Researcher: Which surface does the binder cover? The target is a bacterial GIY-YIG domain-containing protein: MAMSSEGKTSYFYVLHCRDGTLYAGYTTNLERRLKEHNTGIGAKYTRLKKRRPLRMIYAEAHPSRSAATKAEAAFKKRTRSQKNTFLIEQGIKIPFEKQKTCIIREEPIKDDQHAEKL

The starting minibinder is: QDEPFFEALGVQPDSPEEEREYRAIFREIRRILREAKAKGLSLKETAALLEKLGGFYIEKSIVAALLAIVDAEQ

In silico complex, binder last:
Amino acid sequence: MAMSSEGKTSYFYVLHCRDGTLYAGYTTNLERRLKEHNTGIGAKYTRLKKRRPLRMIYAEAHPSRSAATKAEAAFKKRTRSQKNTFLIEQGIKIPFEKQKTCIIREEPIKDDQHAEKL
Amino acid sequence: QDEPFFEALGVQPDSPEEEREYRAIFREIRRILREAKAKGLSLKETAALLEKLGGFYIEKSIVAALLAIVDAEQ
Repeated sequence: MAMSSEGKTSYFYVLHCRDGTLYAGYTTNLERRLKEHNTGIGAKYTRLKKRRPLRMIYAEAHPSRSAATKAEAAFKKRTRSQKNTFLIEQGIKIPFEKQKTCIIREEPIKDDQHAEKL
Repeated sequence: QDEPFFEALGVQPDSPEEEREYRAIFREIRRILREAKAKGLSLKETAALLEKLGGFYIEKSIVAALLAIVDAEQ
């Protein structure tokens, strides 16, 4: 059986949870993964009732899993304040509850100089 | 093994982290399904229990498939 991998994009993504917390993850299919999170089969963290419904507010398209997971790890290392600043620089509205759509970047805006330094 | 759960739910992990998360979720689903079976719940009641206890919103046809898998694990 041939399962096509052509055109698969590696995404780092960020969810805004109902309780105001953020969840970062990796996927090759944003719509599928968001549905899994909202139906309780995505992750332990996002399964909690107080965290649903979730909205995907940000994603980055990367050419490989390694690149996407590196971006995910870099985001996870940030403090909440630094995560907020990064997302605002990408065009995410404040408060995050006002962000109605997912902003998808192929190359993040680099206003946060030396984003990989902590 | 959890392969039948992956098939029934139509999910595939994209990373080892996702795989660990799916398997943890499958353990919770199994626990609730065994409780529902022990209580003699109908399919509709079992789906409701999954929602109430686990926050799992799973279609009844898929719940039926998962119950069959759990029964086969006996």

Modeller: It covers the target's strand at Tyr26 and Thr27, the helix bearing Arg32, Arg33 and Glu36, and the stretch from Thr39 through Ile41 to Arg47 and Arg52. Every structure and outcome here is computed, not measured.

Researcher: Might the candidate with V11L and E21T be expected to bind more poorly?

Modeller: No, predicted binding is similar. Loop residue Leu11 adds the target's Ile41 to its Glu36 contact, while Thr21, in the binder's second helix, gives up a salt bridge to Arg33. The changes may offset each other.

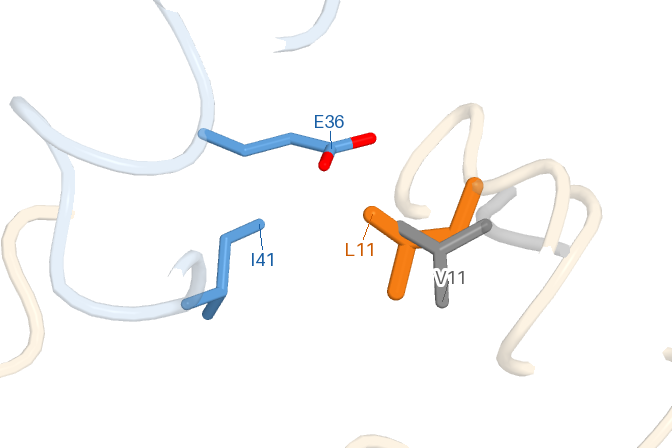
V11L near Glu36 and Ile41, with the old side chain gray, the new one orange and target residues blue. Each close-up shows one of several predicted models, with close polar atoms joined by dashes; a bond that most other predictions lack is treated as absent in the text.

Researcher: Would E21Y alone change predicted binding?

Modeller: Essentially no. The ring rests on the target's Gly42 and Ala43 instead of pairing with Arg33, so that salt bridge looks replaceable. The start remains our baseline, the best design so far.

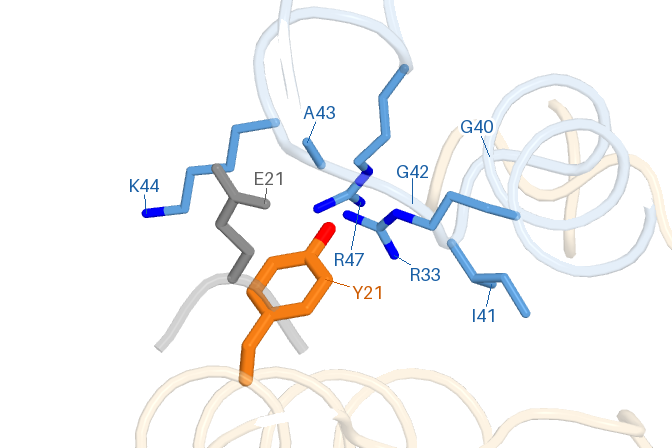
E21Y with target Arg33, Gly42 and Ala43.

Researcher: Is complex formation favoured by D14N with E28Q?

Modeller: It is disfavoured, with no reliable pose predicted. The binder's loop residue Asp14 hydrogen-bonds to Thr27 and Thr28 and pairs with Arg32, whereas its second-helix Glu28 only grazes Arg47. I suspect Asp14's lost charge, but both acids change together.

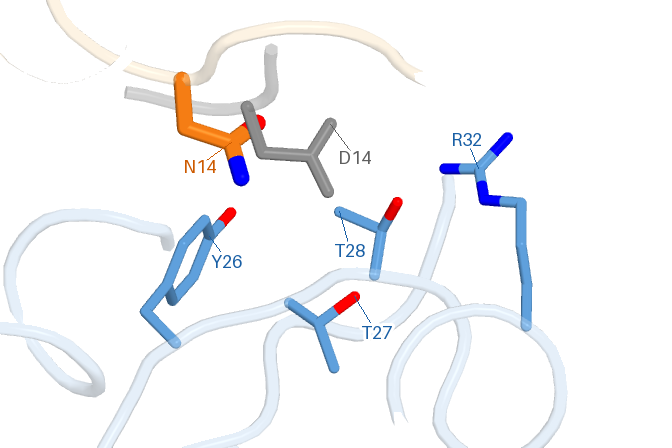
D14N with target Thr27, Thr28 and Arg32.

Researcher: Does I25T reduce predicted affinity?

Modeller: No, it seems steady. In the second helix, Ile25 lies against the target's Ile41, Gly42 and Ala43. Threonine keeps Ile41 and hydrogen-bonds to Arg47, perhaps making up for lost packing.

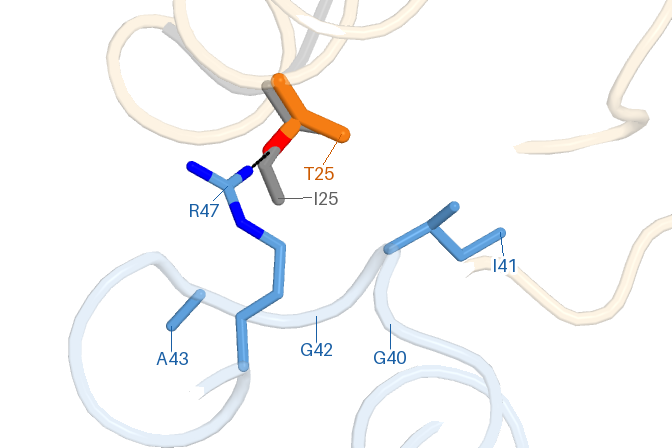
I25T with target Ile41, Gly42, Ala43 and Arg47.

Researcher: Can L9T out-bind the baseline in the predictions?

Modeller: No, it falls short, and its placement becomes uncertain. Leu9, in the binder's first helix, has no consistent target contact here, so contacts don't explain this.

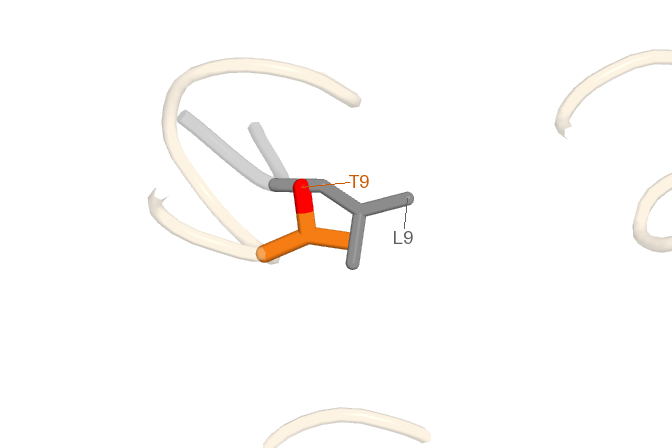
L9T, with no target residue close enough to draw.

Researcher: Does E18Q cost us any predicted binding?

Modeller: No, it gains, and becomes the baseline. This second-helix residue trades its Arg33 salt bridge for light contact with Tyr26, Arg32 and Arg33. The binder's Glu21 also loses Arg33, while its Phe56 reaches Ile41. Perhaps the neutral amide lets the binder settle better.

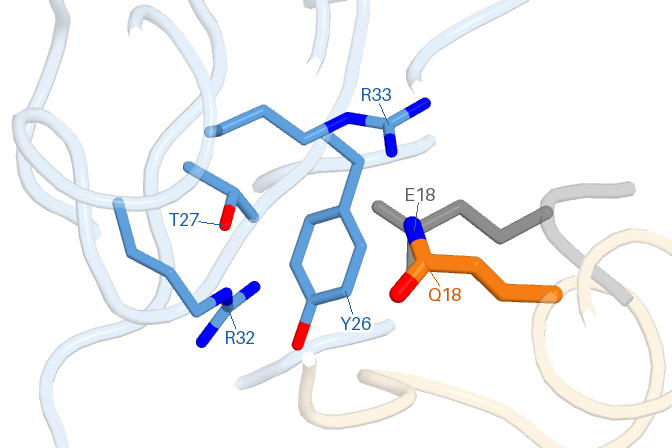
E18Q with target Tyr26, Arg32 and Arg33.

Researcher: Might Y22F be expected to bind more poorly?

Modeller: No, it should bind better, and we carry it forward. Removing this second-helix hydroxyl ends hydrogen bonds to Arg33 and Glu36, but the ring stays against Glu36. The binder's Gln12 backbone now bonds to Glu36, and Gln18 to Tyr26's backbone, which may more than compensate.

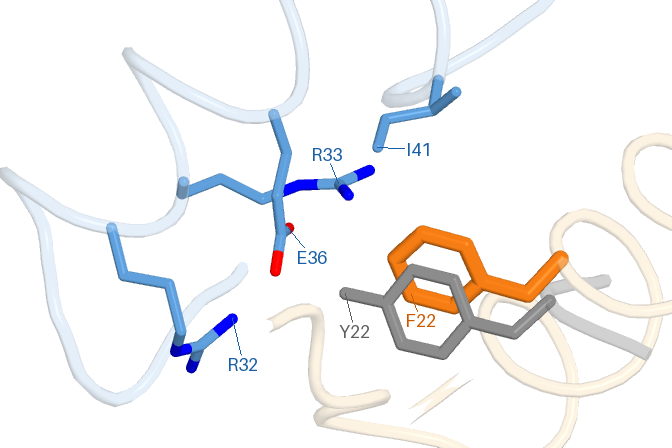
Y22F with target Arg33, Glu36 and Ile41.

Researcher: Would D14E bind any differently?

Modeller: Yes, more weakly by prediction. Glutamate keeps the hydrogen bonds and the Arg32 salt bridge, but loses packing on Thr28, and the binder's Gln12 loses its backbone bond to Arg32. The extra carbon probably displaces the loop.

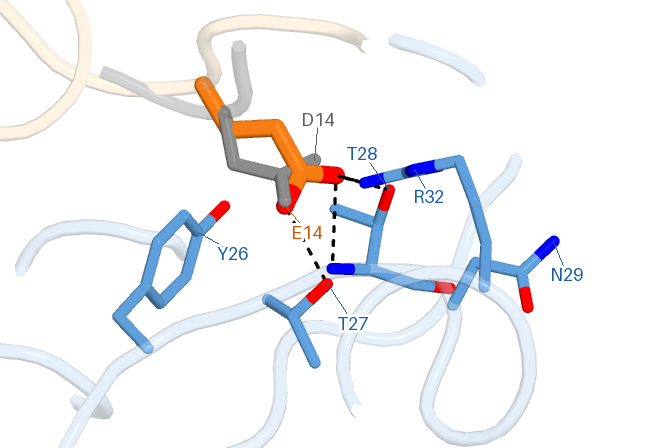
D14E with target Thr27, Thr28 and Arg32.

Researcher: Is complex formation favoured by F56E?

Modeller: It is predicted to be strongly disfavoured. This loop phenylalanine covers the target's Gly40, Ile41 and Arg47, while glutamate only brushes Asn38, Thr39 and Arg52. The binder's Gly55 and Tyr57 lose backbone bonds too. Despite the arginines, this patch seems to want a nonpolar face.

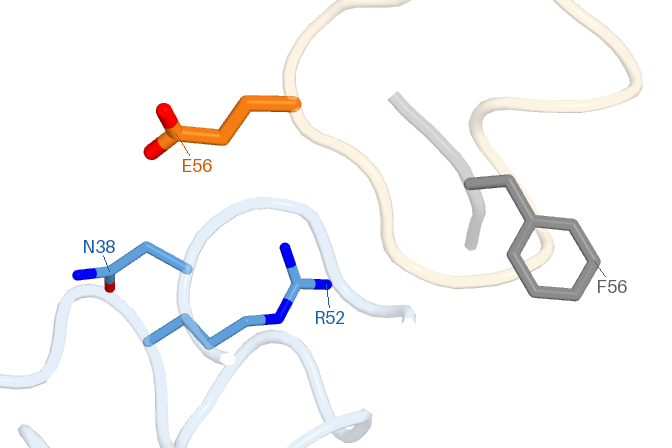
F56E near target Asn38 and Arg52, with the old binder laid onto the new pose.

Researcher: Do Q18R and E28D reduce predicted affinity?

Modeller: Yes, it seems to decrease. Arg18 keeps the bond to Tyr26's backbone but puts positive charge beside the target's Arg33. The shorter Asp28 loses the salt bridge that Glu28 makes to Arg47 in this baseline. Either could be responsible.

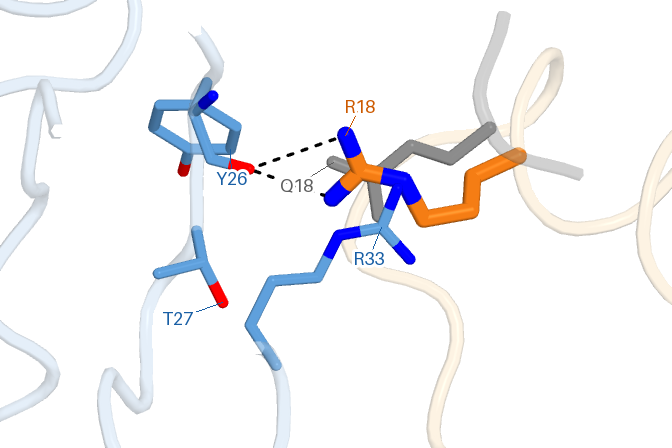
Q18R with target Tyr26, Thr27 and Arg33.

Researcher: Can L9I with I25V out-bind the baseline?

Modeller: No, it is predicted to fall short. The binder's Leu9 now lies against Ile41, which isoleucine hardly reaches, while Val25 keeps its Ile41 contact. That points tentatively to position 9.

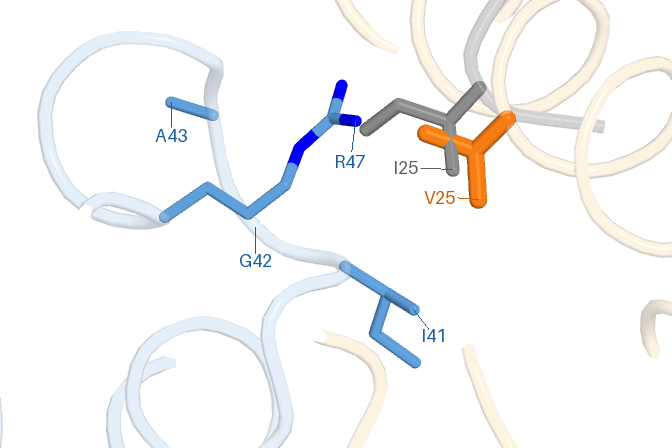
I25V with target Ile41, Gly42 and Ala43.

Researcher: Does D14K cost us any predicted binding?

Modeller: Yes, a great deal, and no trustworthy pose emerges. Lysine cannot accept aspartate's hydrogen bonds from the target's threonines, and would likely repel Arg32.

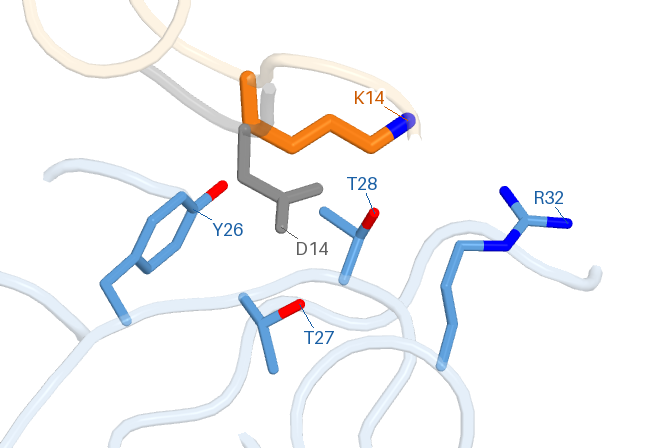
D14K with target Thr27, Thr28 and Arg32.

Researcher: Might E21K be expected to bind more poorly?

Modeller: Yes, much poorer binding is expected. Glu21 only skims Arg33, Gly42 and Ala43, and lysine finds no lasting partner. The binder's Asp14 loses packing on Thr28, and Gln18 its bond to Tyr26. Since neutral replacements were tolerated earlier, positive charge near Arg33 is the likely problem.

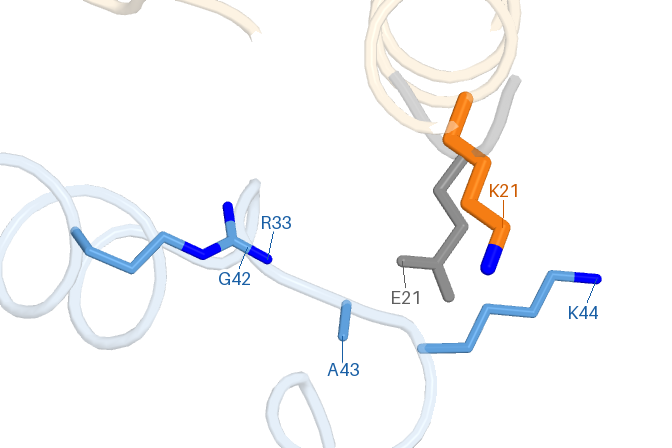
E21K with target Arg33, Ala43 and Lys44.

Researcher: Would D14L bind any differently?

Modeller: Yes, far more weakly by prediction, with no dependable placement. Leucine branches like aspartate but offers neither charge nor side-chain hydrogen bonds to this polar site.

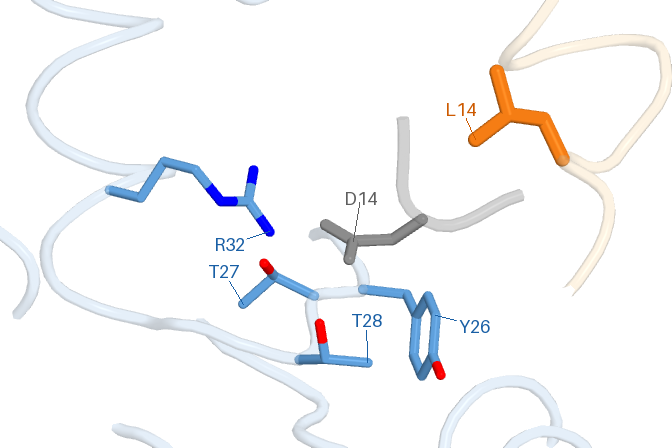
D14L laid onto the baseline's pose, near target Thr27, Thr28 and Arg32.

Researcher: Is complex formation favoured or disfavoured by S15Q?

Modeller: Neither, in the predictions. This loop serine just grazes the target's Arg65. Glutamine also reaches Tyr26 and Thr69, but apparently too lightly to matter.

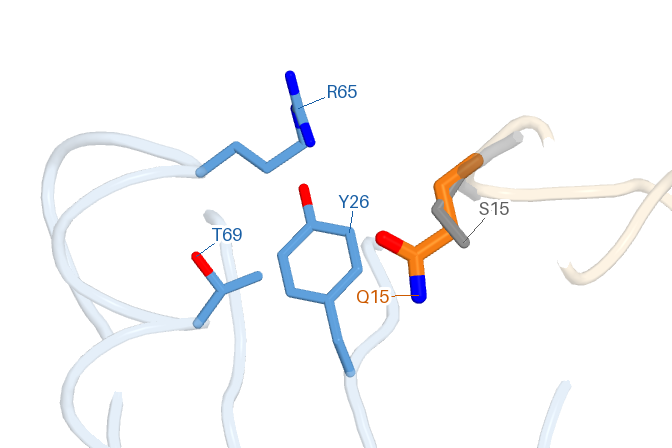
S15Q with target Tyr26, Arg65 and Thr69.

Researcher: Do Q12E and Q18S reduce predicted affinity?

Modeller: Yes, it seems to drop. Loop residue Glu12 keeps its backbone bonds and adds a salt bridge to Arg32, but Ser18 loses both Tyr26 and Arg33. Serine may be too short, though neither substitution is isolated.

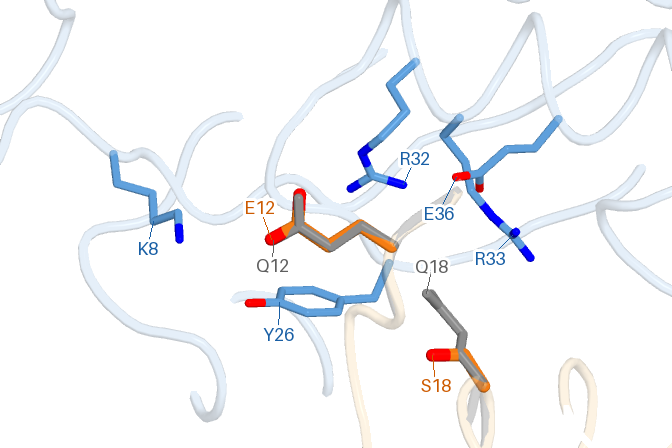
Q12E and Q18S with target Tyr26, Arg32 and Arg33.

Researcher: Can I25A with G55N out-bind the baseline?

Modeller: Yes, it is predicted to, and becomes the baseline. Ala25 only brushes Ile41 and Arg47, while loop residue Asn55 lies against Arg47, replacing glycine's backbone bond to Arg52. The binder's Glu21 gains Ala43 and Ile58 gains Ile41, though Glu28 loses its salt bridge. The surfaces may nest more closely, but the credit belongs to the pair.

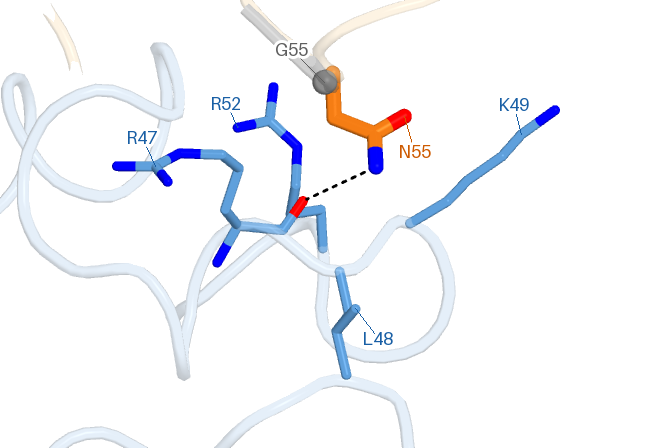
G55N with target Arg47, Leu48 and Arg52.

Researcher: Do V11F and F56P cost us any predicted binding?

Modeller: Yes, much is lost. Phe11 adds Thr39 and Ile41 to its Glu36 contact, but Pro56 leaves Gly40, Ile41 and Arg47 for Thr39. As with F56E, losing the ring is the likelier cause, although Phe11 could contribute.

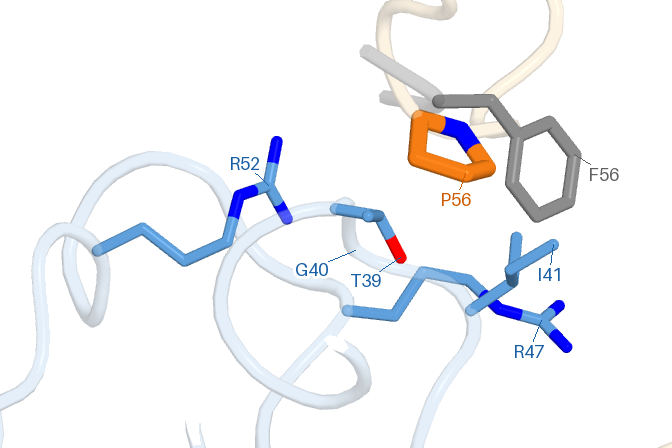
F56P with target Thr39, Gly40, Ile41 and Arg47.

Researcher: Which design is best overall?

Modeller: The one carrying E18Q, Y22F, I25A and G55N, which has a confidently modelled interface and far better predicted binding than the start: QDEPFFEALGVQPDSPEQEREFRAAFREIRRILREAKAKGLSLKETAALLEKLGNFYIEKSIVAALLAIVDAEQ

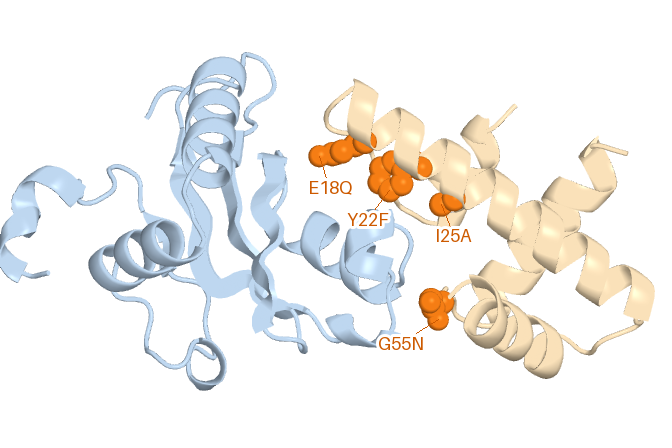
The final complex, with the target pale blue, the binder pale orange and changed side chains as orange spheres.

Researcher: So what does this target want from a binder?

Modeller: The predictions favour two anchors. One is the binder's Asp14, a short acid fitted to the target's Thr27, Thr28 and Arg32; even glutamate does worse. The other is nonpolar packing around the target's Ile41, from Phe56 along with Leu9, Phe22 and Ile58. Backbone hydrogen bonds from the binder's Gln12 and Tyr57 support both regions.

They also favour neutral glutamine at binder position 18, phenylalanine over tyrosine at 22, and Ala25 together with Asn55. Salt bridges to Arg33 appear dispensable, but positive charge near it, at 21 and possibly 18, is best avoided, as is replacing Asp14, Leu9 or Phe56.